The chemical problem at this site is how to cover a face of beta strands and loops where exposed aromatic and aliphatic side chains sit among charged and polar ones. A binder has to bury the first kind without leaving the second short of partners. The target was the minor tail protein of Patiencevirus patience, possibly just one domain of it, and the binder was a 92-residue miniprotein. Every structure and binding effect here was computed, so treat them as plausible estimates, not measurements.

Target sequence: MNDEKPEKEIEKETDQTVPPVQEIANIPVVFIHYGFGELQITTAMPQIPAVNESVSFDSDDIPTGRVFGVSWVYQRKTQQWHAEVHIR

Starting binder: SNLSALELMKSFAAQLRKKFPDAEEYTADGPYSAIYLLAEKGDKTLVLEYRLEDKIARIFVFDEKNPGAALGADSEDSEEELQKILDDFLNQ

Modelled complex:
Amino acid sequence: MNDEKPEKEIEKETDQTVPPVQEIANIPVVFIHYGFGELQITTAMPQIPAVNESVSFDSDDIPTGRVFGVSWVYQRKTQQWHAEVHIR
Amino acid sequence: SNLSALELMKSFAAQLRKKFPDAEEYTADGPYSAIYLLAEKGDKTLVLEYRLEDKIARIFVFDEKNPGAALGADSEDSEEELQKILDDFLNQ
Repeated sequence: MNDEKPEKEIEKETDQTVPPVQEIANIPVVFIHYGFGELQITTAMPQIPAVNESVSFDSDDIPTGRVFGVSWVYQRKTQQWHAEVHIR
Repeated sequence: SNLSALELMKSFAAQLRKKFPDAEEYTADGPYSAIYLLAEKGDKTLVLEYRLEDKIARIFVFDEKNPGAALGADSEDSEEELQKILDDFLNQ
């Protein structure tokens, strides 16, 4: 009964309406913390910290680190990407 | 080339330490075991990484003034690219 003129999707290639939702909720991350020399922490984040941003952990034993580099790793066996975030 | 990743890591570490005798070595034992060697030159930081379980050596050069220009390679892809990245860093 609700059959309308269906061709609204024809101009979708010009549609610049911002999608409201990110598809990827969290990115797998391994922090490599050179500030105390022994930290690899696997976590997931909605965004990768940028170079020069600070990263704090809720731990008295882990100092705040500053990002100096990001590298990406694709593991073919698992078909997964993860980021390595280098902090000191 | 048929050097193992460990032999590459040792060779690269030796080359790095000739020019950066203060290069610091770190050991991590988290999701995977790795050895890291760092050297800094101006706004750039070189990282050598050896992942023990995977037997992979990797090299990165990060540029804090131009983060998009970071370079990297690993031993599974190209030993020659790792050597080139190291040479370029040492000679700048």

Round 1 tried Y26G+Y32K+T45N+F62T. Y26 had packed on target Y34 and G37, Y32 had hydrogen bonded to target Q40 and E84, T45 had touched target F68 and R88, and F62 had covered target F68, G69, V70 and H86. With these mutations in, predicted affinity was far lower, and the start remained the current lead. No reliable pose emerged, plausibly because three aromatic rings vanished together.

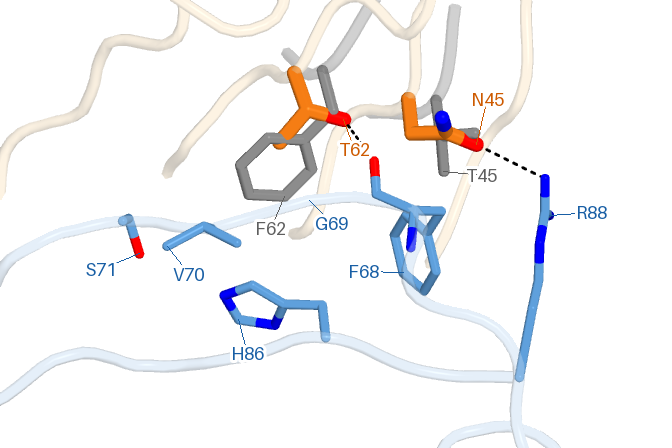
F62T and T45N near target F68, V70 and R88, with old side chains gray, new ones orange and target residues blue. Each close-up shows one of several predicted models, with close polar atoms joined by dashes; only those that persist from model to model count as bonds in the text.

Round 2 tried G30Q+P31A+E49L+R58K. G30 and P31 had lain by target Q40, while E49 and R58 faced target E84, the latter in a salt bridge. Under this variant, the modelled interaction was essentially unaffected, so it was not kept. Q30 and A31 made backbone hydrogen bonds to target Q40. The salt bridge went, but so did the like-charge pairing, and these changes may have cancelled.

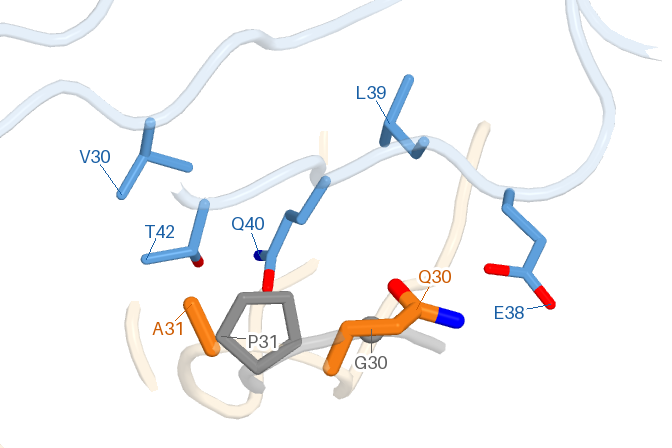
P31A and G30Q near target V30 and Q40.

Round 3 tried A5P+A28S+G72I, where only A28 had a steady contact, with target Q40. When these entered the current lead, predicted binding improved, and they were carried forward. S28 packed on target L39 and Q40, I72 reached target S71, and binder E24 and Y26 engaged target R88. Broader coverage probably helped, though no mutation was isolated.

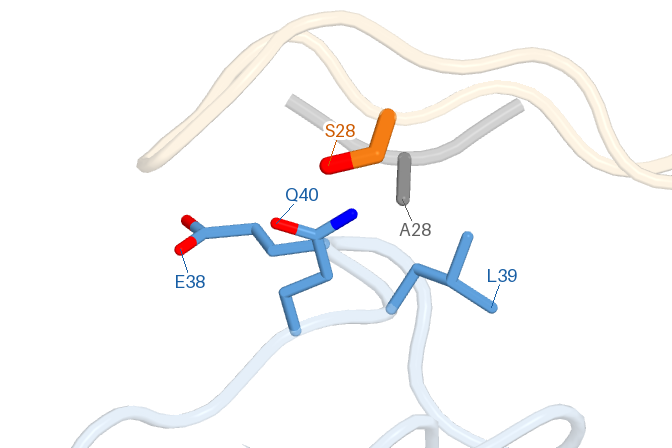
A28S beside target E38, L39 and Q40.

Round 4 tried L38Q+D54N+P67E. L38 had packed on target Y34 and P67 on target V51, while D54 was free of contacts. The set greatly weakened predicted binding and was dropped. Q38 hydrogen bonded to target R88, but E67 only grazed target V51. Polar groups probably suited these hydrophobic patches poorly.

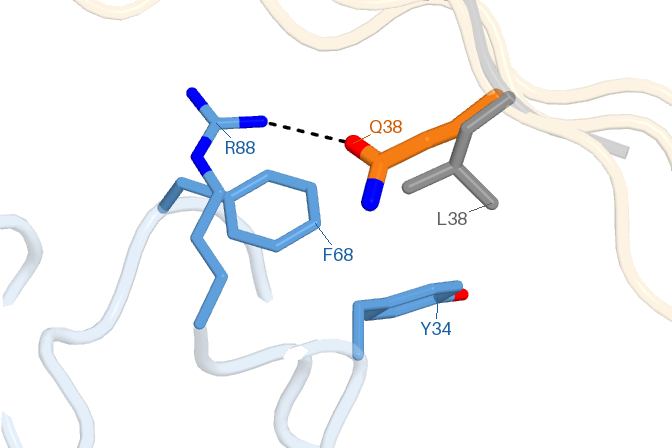
L38Q among target Y34, F68 and R88.

Round 5 tried D22G+P31L+L46V+E53D. P31 had rested on target Q40 and E53 had paired with target K77; the others had no steady partner. The mutations spared predicted affinity but were not adopted. L31 packed on target V30 and bonded to target Q40 through the backbone. The shorter D53 lost the salt bridge, suggesting that it mattered little.

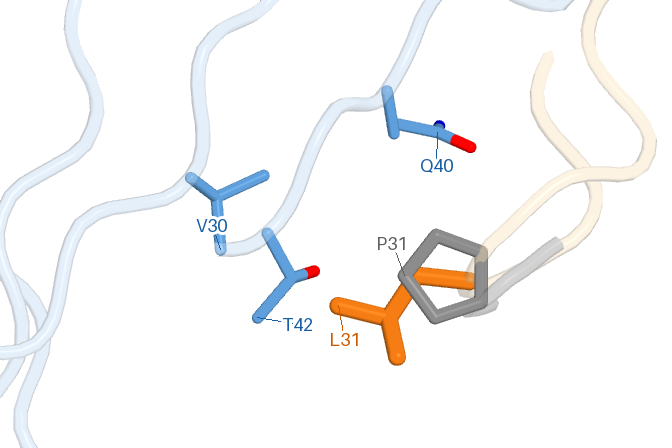
P31L near target V30, Q40 and T42.

Round 6 tried T27Y+S28I+V47L+P67F. T27 had brushed target L39, S28 had packed on target L39 and Q40, V47 had skimmed target Y34 and F68, and P67 had met target V51. For binding, the model rated this variant far inferior to the current lead, which stayed. I28 shifted to target Y34 and E38, L47 reached target H86, F67 hardly met target V51, and binder Y36 lost its hydrogen bond to target Q40. The extra bulk may have disturbed the fit.

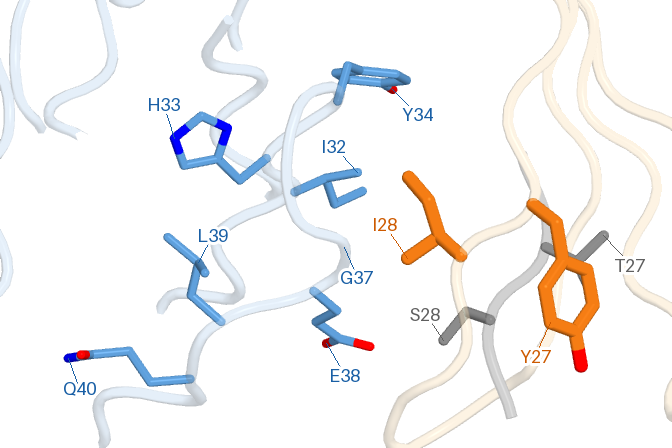
S28I and T27Y near target Y34, E38, L39 and Q40.

Round 7 tried F60M+E64Q. F60 had packed on target S71 and H86. E64 had a backbone hydrogen bond to target N52, a salt bridge to target R66 and packing on target F68. Once both were in, predicted affinity was higher, making this the current lead. M60 kept target H86, while Q64 traded the salt bridge for further hydrogen bonding to target N52. An amide can donate as well as accept, which may suit that neighbour, but the methionine could share the credit.

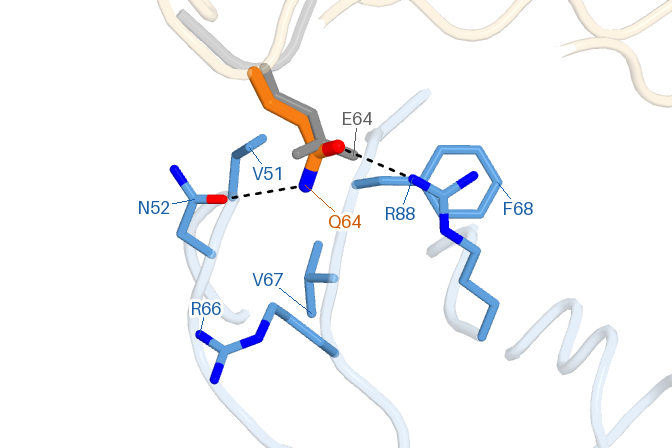
E64Q near target N52, R66 and F68.

Round 8 tried L38Y+E40D+F62I+E76L. L38 had touched target Y34 and F68, F62 had spanned target F68 to V70 and H86, and E40 and E76 had paired with target R88 and R76, respectively. The modelled interaction was strongly disfavoured, and the variant was discarded. No dependable pose remained to inspect, though losing the F62 ring, as in round 1, was one suspect.

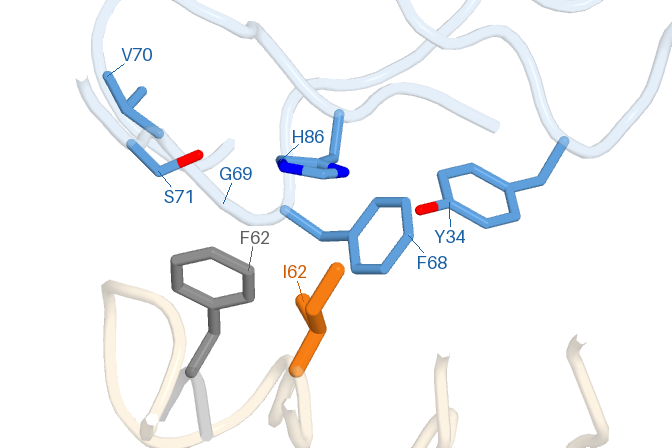
F62I against target F68, G69, V70 and H86.

Round 9 tried D43S+E53D+D74S, at positions without steady contacts in the current lead. When they were introduced, predicted binding held steady, and the lead was unchanged. D53 barely reached target K77 and the serines found no partner, so these acids were probably peripheral.

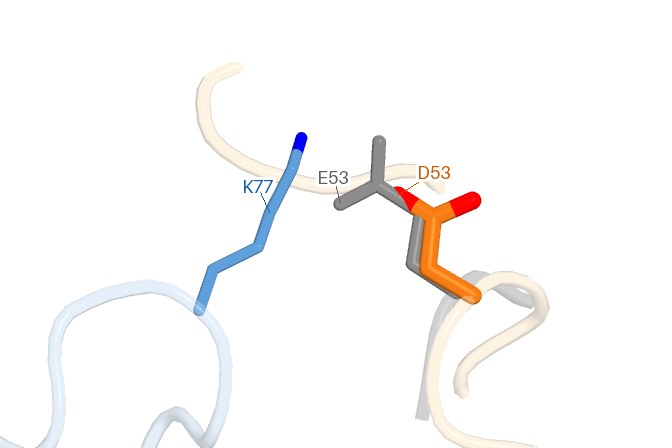
E53D beside target K77.

Round 10 tried R58K+Q64Y+E76S. R58 had bonded to target S71, W72 and E84, Q64 had engaged target N52 and F68, and E76 had paired with target R76. Together they weakened predicted binding sharply and were rejected. K58 and Y64 made only glancing contacts, and S76 nothing steady. Since R58K was tolerated in round 2, in a different background, the other losses may have mattered more.

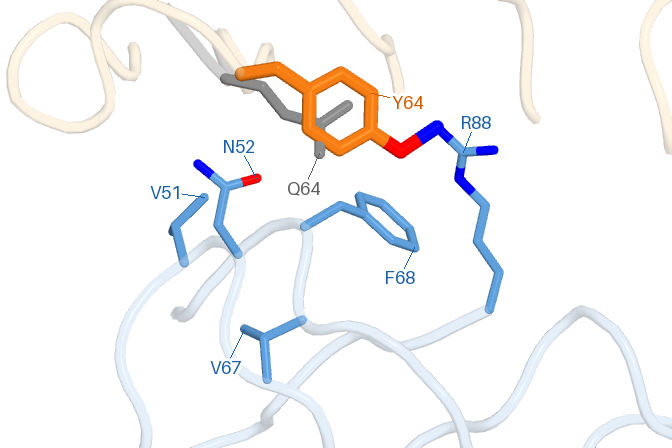
Q64Y near target V51, N52 and F68.

Round 11 tried S4T+P31K+S33P+E40L. P31 had packed on target Q40, E40 had both packed and paired with target R88, and neither serine had a steady contact. The mutations boosted predicted affinity and joined the current lead. L40 still packed on target R88, K31 only skimmed target Q40 and T42, and binder S28 gained a hydrogen bond to target Q40, although binder Y32 lost those to target H82 and E84. Leucine may suit the arginine's aliphatic stem, and P33 may have stiffened its loop.

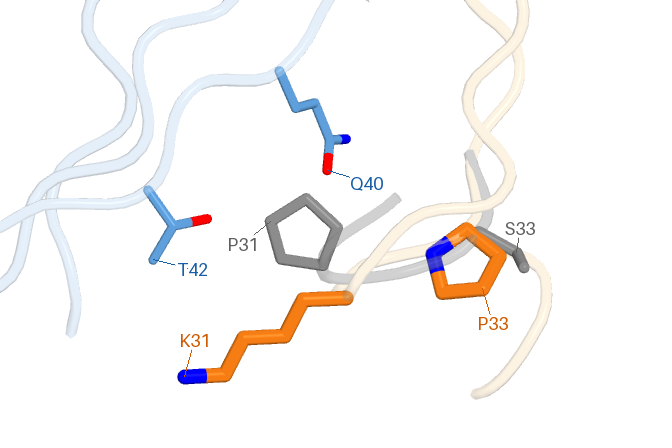
P31K and S33P near target Q40 and T42.

Round 12 tried E24P+Y26R+E49A. E24 had no steady partner, Y26 had packed on target Y34 and L39, and E49 had sat near the like-charged target E84. Predicted binding was on par with the current lead, which was retained. R26 kept target L39 and hydrogen bonded to the backbone of target Y34, F36 and G37, perhaps compensating for the ring. As in round 2, removing E49 coincided with losing the binder's R58 salt bridge.

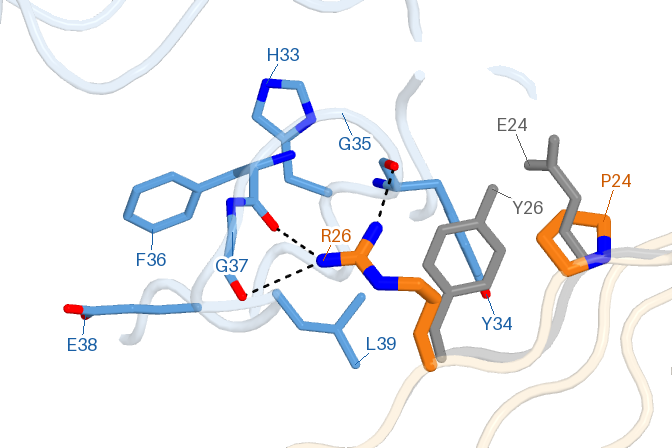
Y26R and E24P near target Y34, F36, G37 and L39.

Round 13 tried F12M+T27Q+Y36F. F12 had no steady contact, T27 had grazed target L39, and Y36 had packed on target I32, Y34 and L39 while hydrogen bonding to target Q40. With these in place, predicted affinity was lower, so they were dropped. F36 kept target I32 and Y34 but lost L39 and Q40. The missing hydroxyl was a likely cause, though M12 could have affected the fold.

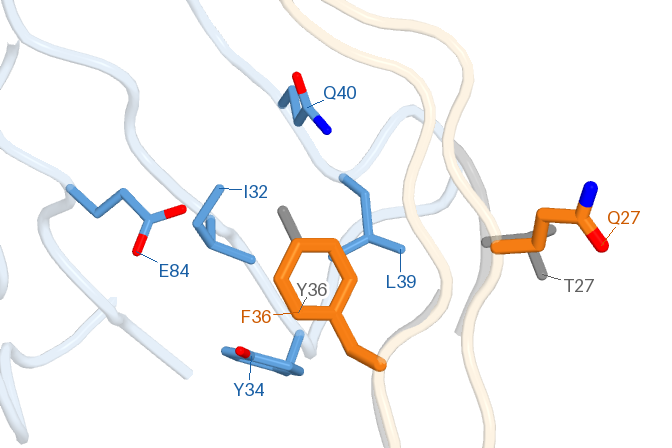
Y36F and T27Q near target I32, Y34, L39 and Q40.

Round 14 tried T45M+Q64L+P67F. T45 and Q64 had packed on target F68, Q64 had also bonded to target N52, and P67 had rested on target V51. Under this variant, the modelled interaction was heavily disfavoured, and it was set aside. M45 added target R88, but L64 lost the hydrogen bonds and F67 scarcely touched target V51. Added hydrophobicity apparently could not replace that loop's specific fit.

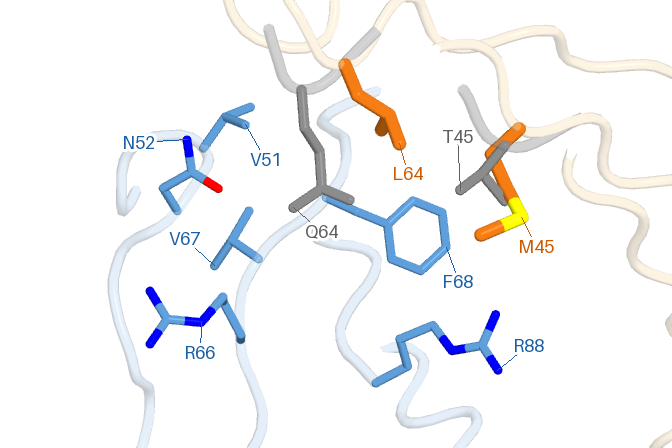
Q64L and T45M near target N52, F68 and R88.

Round 15 tried Y26H+E49L+P67R. Y26 had covered target Y34 and L39, E49 had neighboured target E84, and P67 had packed on target V51. On their introduction, predicted binding declined steeply, and the current lead stood. H26 and L49 had no steady contacts, R67 barely met target V51, and binder R58 and Q64 lost polar bonds. Weakening both edges of the interface may have shifted the pose.

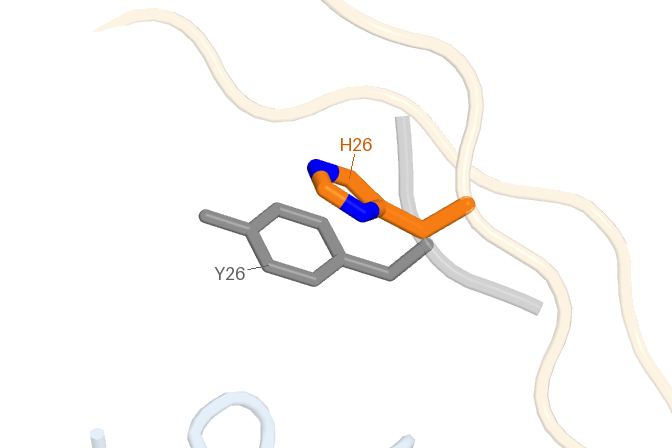
Y26H, with the old binder laid onto the new pose and no target residue close enough to draw.

Round 16 tried Y36V+I72L. Y36 had contacted target I32, Y34, L39 and Q40, and I72 had packed on target S71. The pair weakened predicted binding and was not kept. V36 retained only target Y34, and L72 hardly touched target S71. New backbone hydrogen bonds from binder D29 to target E38 and Q40 apparently did not cover the loss.

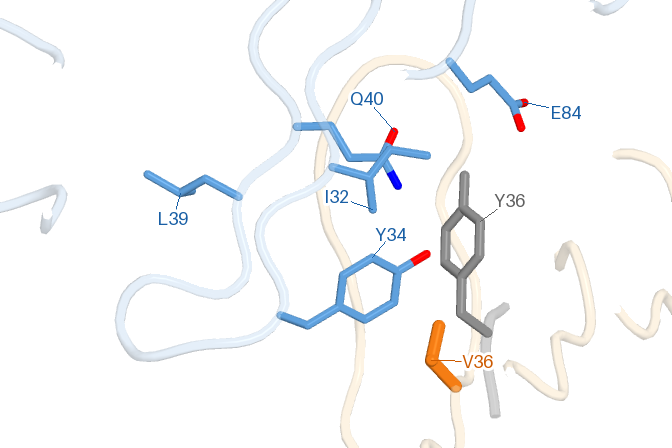
Y36V near target I32, Y34, L39 and Q40.

Round 17 tried Y32A+L38W+E53D+I56W. Y32 had packed on target V30, Q75 and H82 and bonded to target Q40 through the backbone. L38 had touched target Y34, E53 had paired with target K77, and I56 had no steady contact. The mutations severely compromised predicted affinity and were rejected. A32 only grazed target Q40, W38 added target R88, and several binder residues lost target L39. With E53D tolerated earlier, the missing ring or the tryptophans' bulk seemed likelier causes.

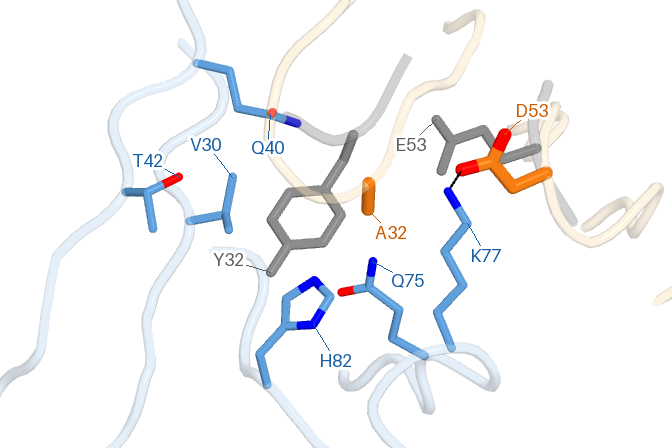
Y32A and E53D near target V30, Q40, K77 and H82.

The best design was the lead from round 11, predicted to bind far better than the start, with a confidently modelled interface. It carried S4T+A5P+A28S+P31K+S33P+E40L+F60M+E64Q+G72I.

Final binder: SNLTPLELMKSFAAQLRKKFPDAEEYTSDGKYPAIYLLALKGDKTLVLEYRLEDKIARIMVFDQKNPGAALIADSEDSEEELQKILDDFLNQ

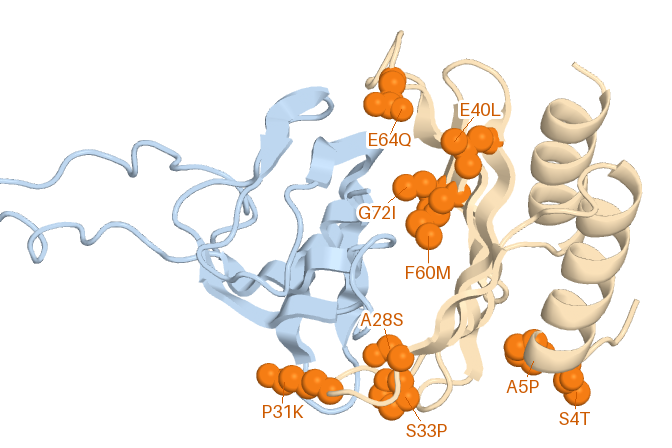
The final complex, with the target pale blue, the binder pale orange and side chains that differ from the start as orange spheres.

So what does this target want? Mutations always came in groups, so each assignment is an inference. The predictions favour aromatic cover from the binder: F62 over target F68 to V70 and H86, Y32 against target V30, Q75 and H82, and Y36 on target I32, Y34 and L39, with its hydroxyl available to target Q40. Binder position 26 took tyrosine or an arginine reaching the target backbone. They also favour moderate hydrophobes at binder positions 38, 40, 60 and 72, a small serine at 28, glutamine at 64 for target N52, and proline at 67 against target V51.

Binder position 31 was permissive, and salt bridges to target K77 and R88 looked dispensable. The predictions argue against stripping the aromatic rings at binder positions 32, 36 and 62, making 38 polar or bulky, putting leucine or tyrosine at 64, or replacing P67.